The target is a MarR family transcriptional regulator from Natrialbaceae, possibly one domain of it.

Target sequence: MGTALVTMSSQKQRSEPRIEPIPDELDSAQAKLVYLCLEATGGATADDLGDLLAMKQLSILSLLNTLSSEDLIERRGEEYVVAN

Starting nanobody, numbered sequentially along the chain: QVQLVESGGGLVQAGGSLRLSCAASGFTISSYNMYWYRQAPGKEREWVAAIGSDGSETEYADSVKGRFTISRDNAKNTVYLQMNSLKPEDTAVYYCYVLTKDEYWGQGTQVTVSA

Computed backbone of the complex, before any changes:
């Protein structure tokens, strides 16, 4: 009976990174997580972030205030987006 | 008009304690989350602590967990930050903050922790 002929040399294609390196200013793992989530989604509300990250709203709001105070994000109505 | 006035800062030796107060006027704190932030010389402002409107939920930055306690007294319209086991790296101007319809910051109170 024949041996399997499937080549194992195929490699997964690596796509370009969808996110940029995290800004140097961020110390907190939670702040980094919120920032990455905003970058990946293109923008979110505090409610969305709490649901997505399974974090308490008080923590989300506190972290968003931090990111905003460092000019890393902006408020646009009820949504937050990564700043240019 | 909304006002936040911090007090209780000062010079203290490492290992010491201070209690900060934030007296609010022009609104009733009972409906709002209240926050403490700090800014050390040459650094960005950073979050320290938060307390929910009903006082049942508190959150702290990792750097102060176990040493600082936020509390509120709605009858006095005042928020507190009890700071224990102070370290030189806690030296900063401490700010009270609220988001109502608009953002409001206090003037800040200086805390200096000497080695």
């Amino acid at each position: 009976m024949g041996t399997a002929l499937v080549t194992m040399s195929s490699q997964k294609q690596r796509s370009e990174p969808r996110i940029e390196p995290i800004p140097d200013e961020l110390d907190s793992a939670q702040a980094k997580l919120v920032y990455l989530c905003l970058e990946a989604t293109g923008g979110a509300t505090a409610d969305d972030l709490g649901d997505l990250l399974a974090m308490k709203q008080l923590s989300i709001l506190s972290l968003l205030n931090t990111l905003s105070s460092e000019d890393l994000i902006e408020r646009r109505g009820e949504e937050y987006v990564v700043a240019n | 008009q909304v006002q936040l006035v911090e007090s209780g800062g000062g010079l203290v030796q490492a290992g010491g304690s201070l209690r900060l107060s934030c007296a609010a006027s022009g609104f009733t704190i009972s409906s709002y989350n209240m926050y403490w932030y700090r800014q050390a010389p040459g650094k960005e402002r950073e979050w320290v602590a938060a307390i929910g409107s009903d006082g049942s939920e508190t959150e702290y930055a990792d750097s102060v967990k176990g040493r600082f306690t936020i509390s509120r007294d709605n009858a006095k319209n005042t928020v507190y930050l009890q700071m224990n086991s102070l370290k030189p790296e806690d030296t900063a101007v401490y700010y009270c903050y609220v988001l109502t319809k608009d953002e409001y910051w206090g003037q800040g109170t200086q805390v200096t922790v000497s080695a």

Every structure and binding outcome here comes from computation, not experiment.

We begin with three swaps in the nanobody: tyrosine 35 to alanine, threonine 58 to isoleucine and tyrosine 97 to phenylalanine. Tyr35 rests against the target's Leu58 and Ser62, Thr58 grazes Leu58, and Tyr97 lies on Asn65. Judged against the parent, our best design so far, the predicted hold is looser. No reliable pose emerges, though losing the ring at 35 may leave a gap.

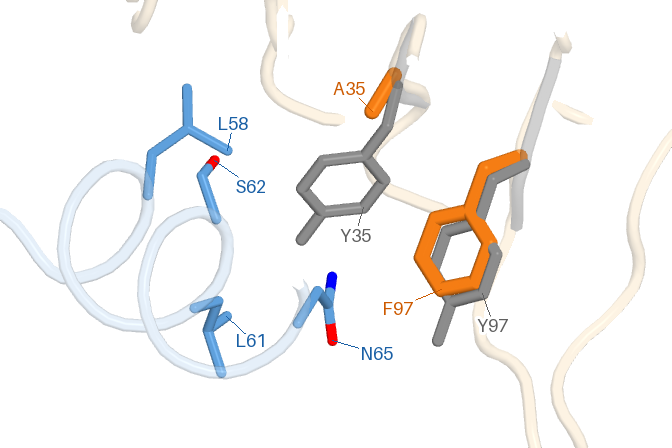
Tyrosine 35 to alanine and tyrosine 97 to phenylalanine, overlaid on the parent's pose, with old side chains gray, new ones orange and the target's Leu58, Leu61, Ser62 and Asn65 blue. Here and below, any dashes link polar atoms that lie close in one sampled model; only those that persist from model to model count as bonds in the text.

Next we change only tyrosine 97 to leucine, replacing the CDR3 ring that lies on the target's Asn65. Modelling suggests poorer binding. The pose is uncertain, but a purely nonpolar side chain is plausibly a poor partner for that amide.

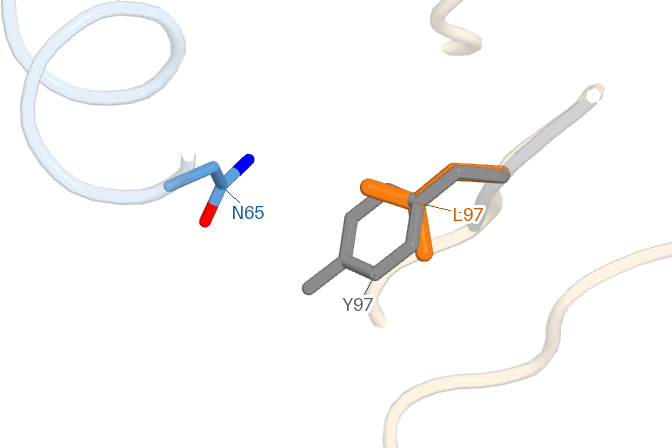
Tyrosine 97 to leucine, overlaid on the parent's pose beside the target's Asn65.

Now take asparagine 33 to aspartate, glycine 52 to aspartate and tyrosine 97 to tryptophan. Asn33 presses on the target's Leu58, Gly52 skims it, and Tyr97 meets Asn65. Variant against parent, the prediction reads worse. There is no dependable pose, but two carboxylates beside a leucine could be costly to strip of water.

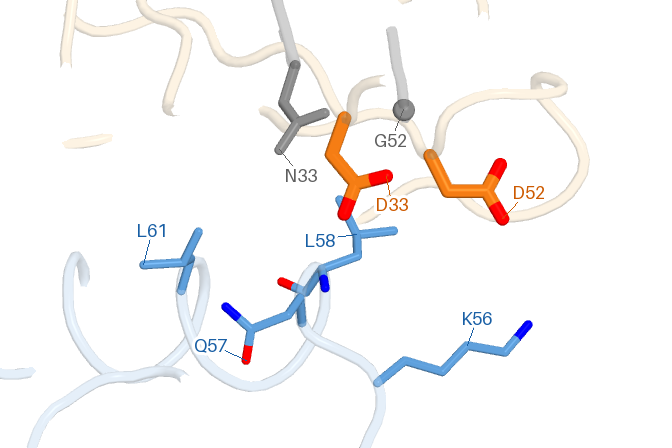
Asparagine 33 and glycine 52 to aspartate, with the target's Lys56, Gln57, Leu58 and Leu61.

Here we swap tyrosine 35 to glutamine, glutamate 59 to isoleucine and tyrosine 97 to aspartate. The tyrosines cover the target's Leu58, Ser62 and Asn65, while Glu59 in CDR2 touches Leu58 and hydrogen-bonds to Ser59. The predicted outcome is a loss of affinity. The complex is too uncertain to read, though isoleucine cannot make that hydrogen bond.

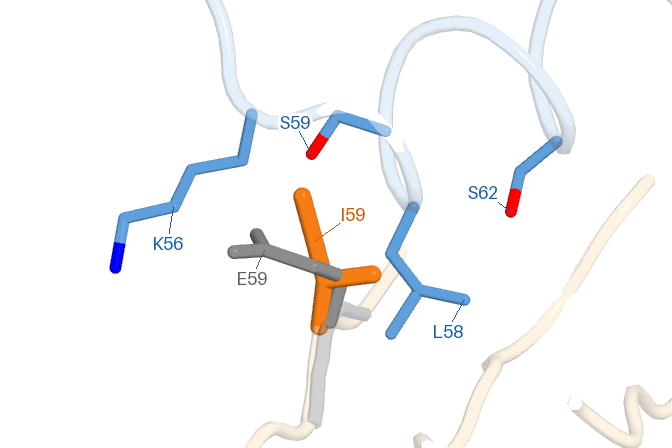
Glutamate 59 to isoleucine, overlaid on the parent's pose near the target's Lys56, Leu58, Ser59 and Ser62.

Consider glutamate 59 to asparagine alone, at the position contacting the target's Leu58 and Ser59. Affinity is expected to sink below the parent's. The model finds no convincing pose. Asparagine is polar but shorter and neutral, so reach, charge or both probably matter.

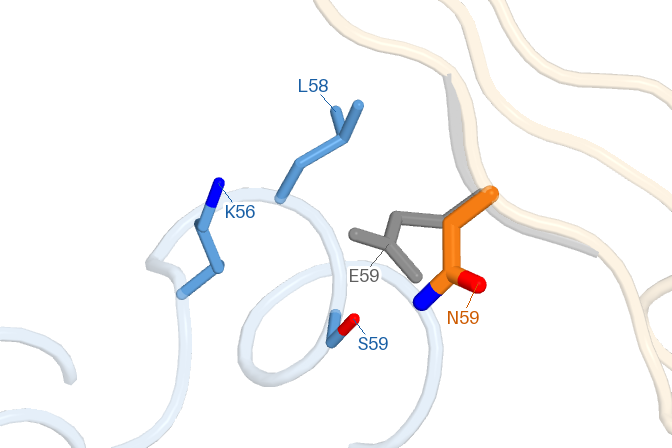
Glutamate 59 to asparagine, overlaid on the parent's pose near the target's Lys56, Leu58 and Ser59.

We now combine tyrosine 35 to glycine, threonine 58 to isoleucine and glutamate 59 to aspartate. All three original residues touch the target's Leu58, Thr58 only lightly; Tyr35 also reaches Ser62, and Glu59 bonds to Ser59. In the model, the change seems to hurt. No pose is trustworthy, and either the missing ring or the shorter acid could be responsible.

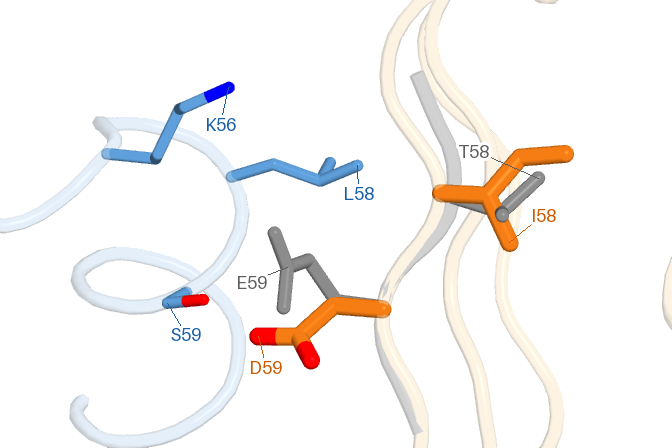
Glutamate 59 to aspartate and threonine 58 to isoleucine, overlaid on the parent's pose near the target's Lys56, Leu58 and Ser59.

Another variant takes asparagine 33 to lysine, tyrosine 35 to arginine and tyrosine 97 to histidine. The two CDR1 residues share the target's Leu58, with Tyr35 also on Ser62, and Tyr97 sits on Asn65. The computed grip is looser than the parent's. Its placement is unresolved, but long, positive side chains may suit this uncharged stretch of helix poorly.

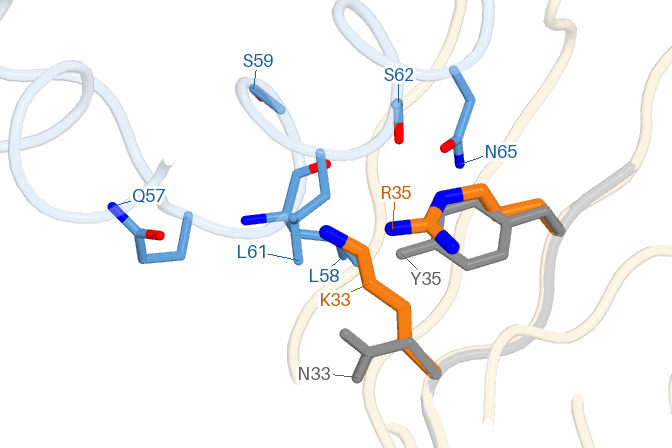
Tyrosine 35 to arginine and asparagine 33 to lysine, overlaid on the parent's pose near the target's Leu58, Ser62 and Asn65.

Then come threonine 58 to valine, glutamate 59 to aspartate and leucine 99 to isoleucine. Thr58 and Leu99 only brush the target's Leu58 and Arg75, respectively, while Glu59 contacts Leu58 and Ser59. The calculation suggests poorer binding, with no settled pose. Aspartate keeps the charge, so lost reach is a suspect, though this swap is not isolated.

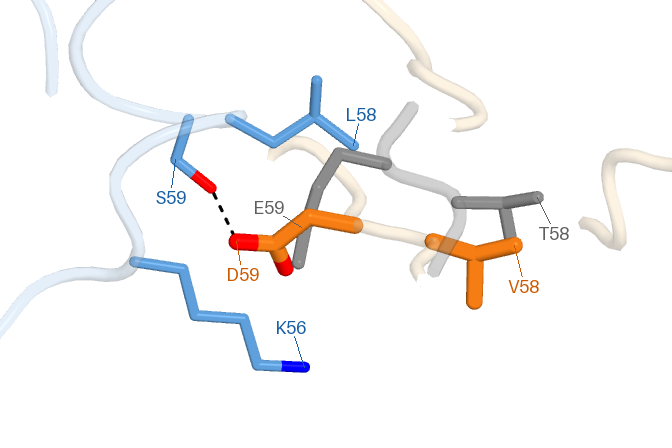
Glutamate 59 to aspartate and threonine 58 to valine, with the target's Lys56, Leu58 and Ser59.

Now try tyrosine 35 to phenylalanine, isoleucine 51 to leucine and glutamate 59 to arginine. Tyr35 leans on the target's Leu58 and Ser62, Ile51 grazes Leu58, and Glu59 contacts Leu58 and Ser59. Set beside the parent, this is predicted to be worse. We get no reliable structure, but arginine would bring positive charge near the target's Lys56.

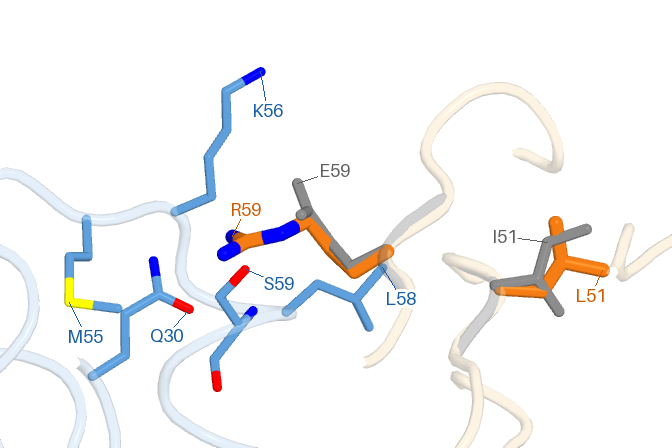
Glutamate 59 to arginine and isoleucine 51 to leucine, overlaid on the parent's pose near the target's Lys56, Leu58 and Ser59.

Our next swaps are alanine 50 to threonine, glutamate 57 to aspartate and tyrosine 97 to glutamine. Ala50 sits against the target's Leu58, Glu57 skims Lys56 and Leu58, and Tyr97 lies on Asn65. The predicted outcome is a large gain of affinity, and this becomes the parent.

Thr50 keeps the Leu58 contact and hydrogen-bonds to the target's Ser62. Asp57 forms a salt bridge with Lys56 and packs against Leu58, and Gln97 hydrogen-bonds to Asn65. Elsewhere, the binder's Tyr35 reaches Asn65 and its Tyr37 bonds to Thr66, while its Trp47 loses a bond to Ser62 and its Glu44 leaves Glu70. Better pairing of polar groups probably explains the gain, but no single swap can take the credit.

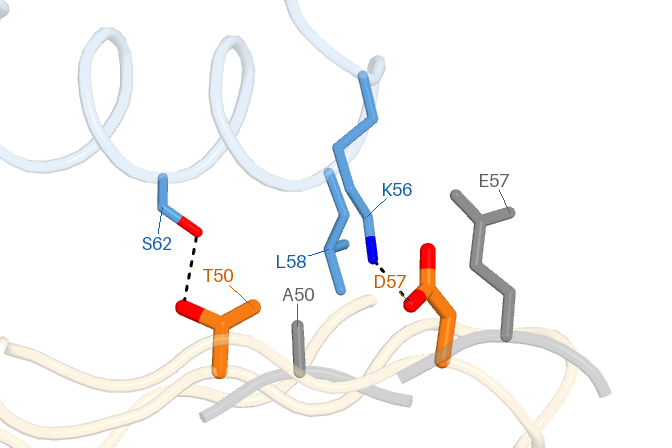
Alanine 50 to threonine and glutamate 57 to aspartate, with the target's Lys56, Leu58 and Ser62.

From here we take asparagine 33 to lysine, threonine 50 to proline and aspartate 57 to asparagine. Asn33 now just brushes the target's Leu58 and Leu61; Thr50 and Asp57 flank Leu58 and bond to Ser62 and Lys56, respectively. Affinity is expected to fall far below the parent's. No clear pose remains, plausibly because the hydroxyl and the charge behind those bonds are gone.

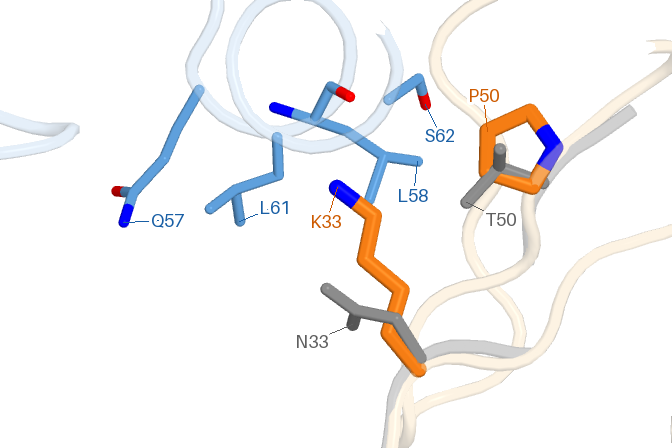
Asparagine 33 to lysine and threonine 50 to proline, overlaid on the parent's pose near the target's Leu58, Leu61 and Ser62.

Turn to CDR3 and glutamate 103 to isoleucine, where the glutamate rests on the target's Ser69. This change seems to help predicted binding, and we carry it forward. Ile103 covers both Ser68 and Ser69, and the backbone of the binder's Thr58 gains a hydrogen bond to the target's Lys56. An uncharged, branched side chain may settle against the helix more easily than an acid.

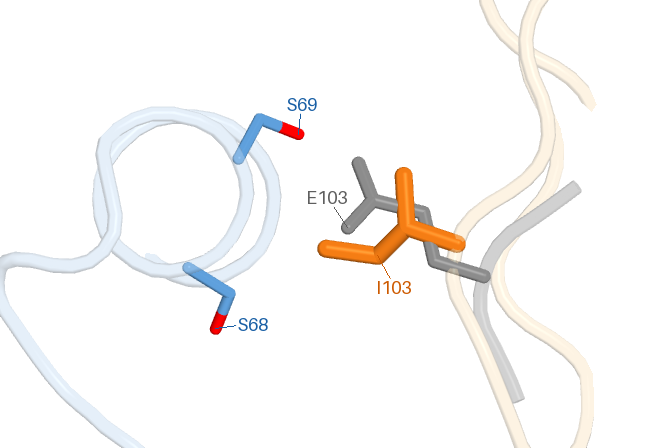
Glutamate 103 to isoleucine, with the target's Ser68 and Ser69.

We follow with asparagine 33 to leucine, tyrosine 35 to isoleucine and isoleucine 103 to asparagine. Asn33 grazes the target's Leu58 and Leu61, Tyr35 spans Ser62 and Asn65, and Ile103 covers Ser68 and Ser69. Judged against the parent, the modelled hold is much looser.

Leu33 does pack against Leu58, but Ile35 keeps only Ser62 and Asn103 has no stable contact. The binder shifts, losing its Tyr37 bonds to Thr66 and its Asp57 salt bridge. Its Lys43 meets the target's Asp27, and its Glu44 makes a backbone bond with Glu25 that brings like charges together. These new contacts apparently cannot repay the losses.

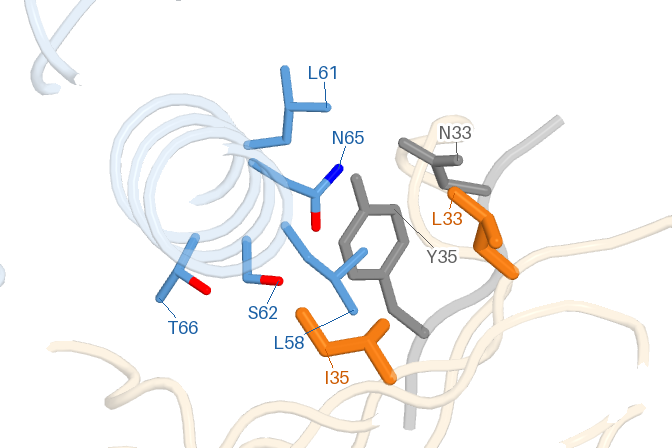
Tyrosine 35 to isoleucine and asparagine 33 to leucine, with the target's Leu58, Leu61, Ser62, Asn65 and Thr66.

Next are glycine 52 to aspartate, leucine 99 to glycine and isoleucine 103 to alanine. Gly52 skims the target's Leu58, Leu99 brushes Asn65 and Arg75, and Ile103 lies on Ser68 and Ser69. Modelling suggests much poorer binding. The pose is undetermined, but trimming two CDR3 side chains probably leaves less surface to meet the helix.

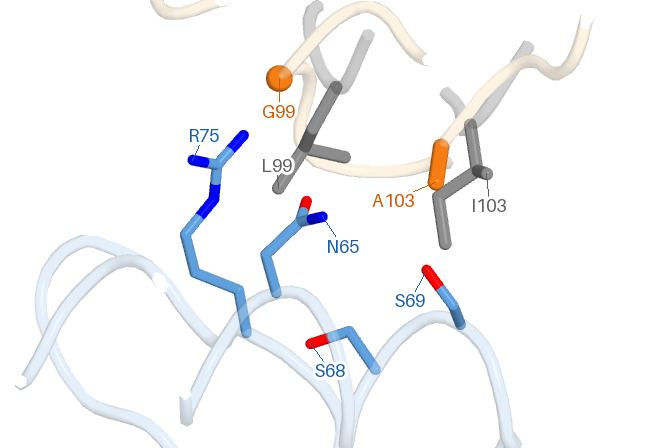
Isoleucine 103 to alanine and leucine 99 to glycine, overlaid on the parent's pose near the target's Asn65, Ser68, Ser69 and Arg75.

Now take glutamate 59 to tyrosine by itself. In this parent, Glu59 lies against the target's Lys56, Leu58 and Ser59, with a salt bridge to the lysine and a hydrogen bond to the serine. The computed comparison comes out far worse, without a credible pose. A bulky neutral ring presumably cannot replace a carboxylate serving two partners.

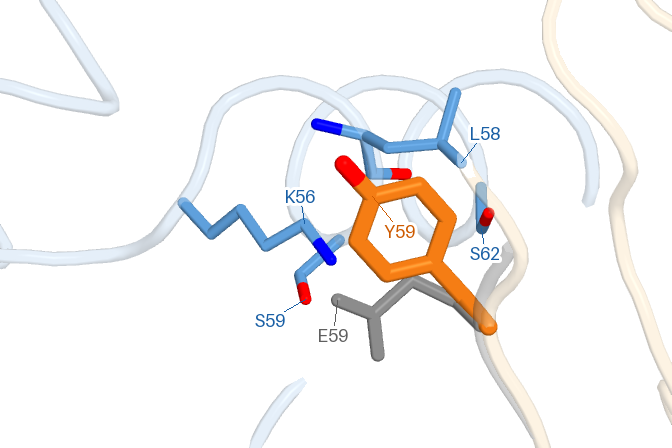
Glutamate 59 to tyrosine, overlaid on the parent's pose near the target's Lys56, Leu58, Ser59 and Ser62.

Here we swap serine 53 to proline, glutamine 97 to tyrosine and isoleucine 103 to aspartate. Ser53 has no lasting contact, Gln97 hydrogen-bonds to the target's Asn65 and Ser69, and Ile103 covers Ser68 and Ser69. The predicted outcome is a large loss of affinity. With the pose in doubt, we can only suspect the loss of glutamine's amide, the acid at 103, or a loop strained by proline.

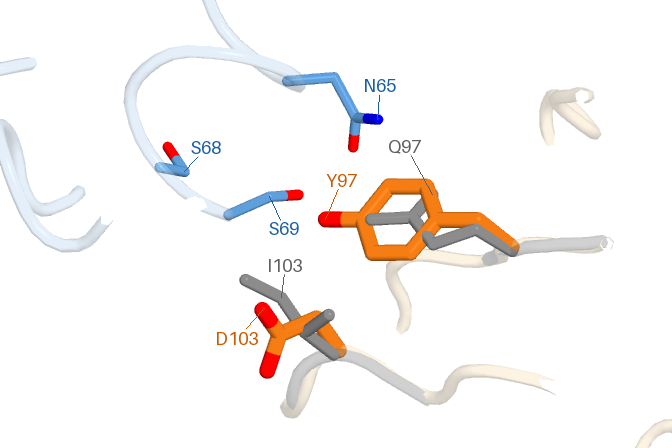
Isoleucine 103 to aspartate and glutamine 97 to tyrosine, overlaid on the parent's pose near the target's Asn65, Ser68 and Ser69.

Consider tyrosine 35 to arginine, leucine 99 to lysine and isoleucine 103 to alanine. Tyr35 rests on the target's Ser62 and Asn65, Leu99 grazes Asn65 and Arg75, and Ile103 meets Ser68 and Ser69. Affinity is expected to drop well below the parent's. No pose is dependable; packing is probably lost, and Lys99 may be repelled by Arg75.

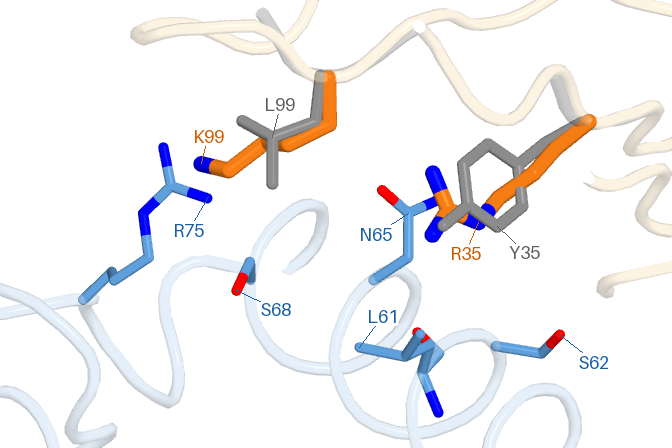
Tyrosine 35 to arginine and leucine 99 to lysine, overlaid on the parent's pose near the target's Ser62, Asn65 and Arg75.

Then we have glycine 52 to arginine, leucine 99 to glutamine and isoleucine 103 to threonine. Gly52 hardly reaches the target's Leu58, Leu99 skims Asn65 and Arg75, and Ile103 covers Ser68 and Ser69. In the model, the change seems to help, and we keep all three swaps.

Arg52 hydrogen-bonds to the target's Gln57 and lies against Leu58. Gln99 packs on Asn65 and bonds to its side chain, its backbone and Ser68. Thr103 only brushes Ser69, and the binder's Thr58 loses its backbone bond to Lys56. The new bonds likely outweigh those losses, though we cannot separate the swaps.

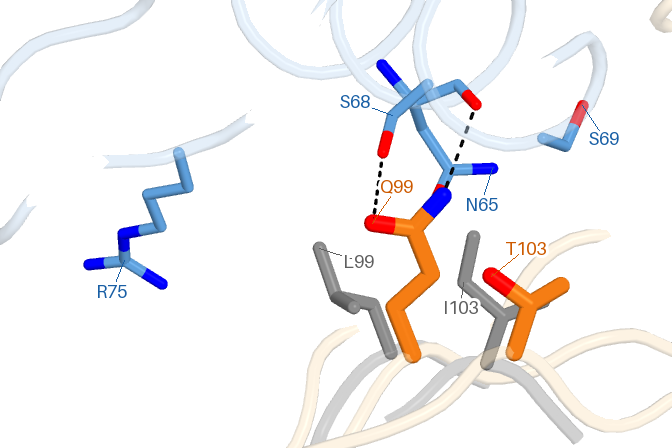
Leucine 99 to glutamine and isoleucine 103 to threonine, with the target's Asn65, Ser68, Ser69 and Arg75.

That variant is the best overall, with a confidently modelled interface and far better predicted binding than the start. It carries Thr50, Arg52, Asp57, Gln97, Gln99 and Thr103.

Final sequence: QVQLVESGGGLVQAGGSLRLSCAASGFTISSYNMYWYRQAPGKEREWVATIRSDGSDTEYADSVKGRFTISRDNAKNTVYLQMNSLKPEDTAVYYCQVQTKDTYWGQGTQVTVSA

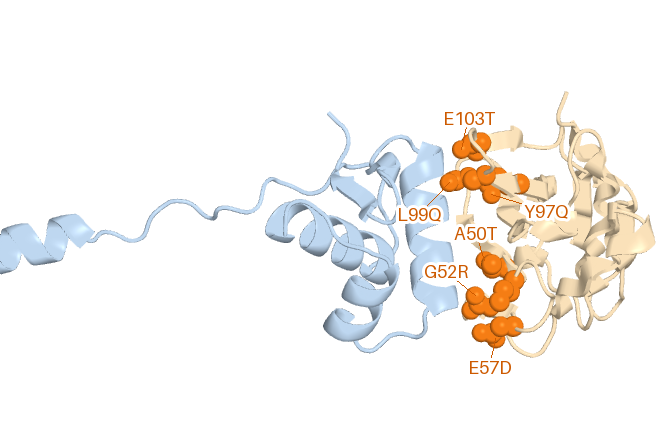
The final complex, with the target pale blue, the binder pale orange and the side chains that differ from the start as orange spheres.

So what does this target want? The predictions favor a binder that surrounds its Leu58 while pairing with the polar residues nearby. In CDR2, that means a small hydroxyl side chain at 50 for the target's Ser62, a long donor at 52 for Gln57, aspartate at 57 for Lys56, and glutamate at 59 for Lys56 and Ser59. All four also pack against Leu58.

Further along the helix, the predictions favor glutamines at binder positions 97 and 99, bonding to the target's Asn65 and, from 99, Ser68. Retained aromatics complete the interface: Tyr35 on the target's Asn65, Tyr37 bonding to Asn65 and Thr66, Trp47 on Ser62 and Trp105 on Ser69. At 103, an uncharged, branched side chain looks suitable.

The predictions argue most directly against replacing the binder's Glu59 or putting leucine at 97. Less certainly, since these swaps come only in combinations, they disfavor replacing Tyr35, adding charge at 33, placing an acid at 52, and cutting 99 or 103 down to glycine or alanine.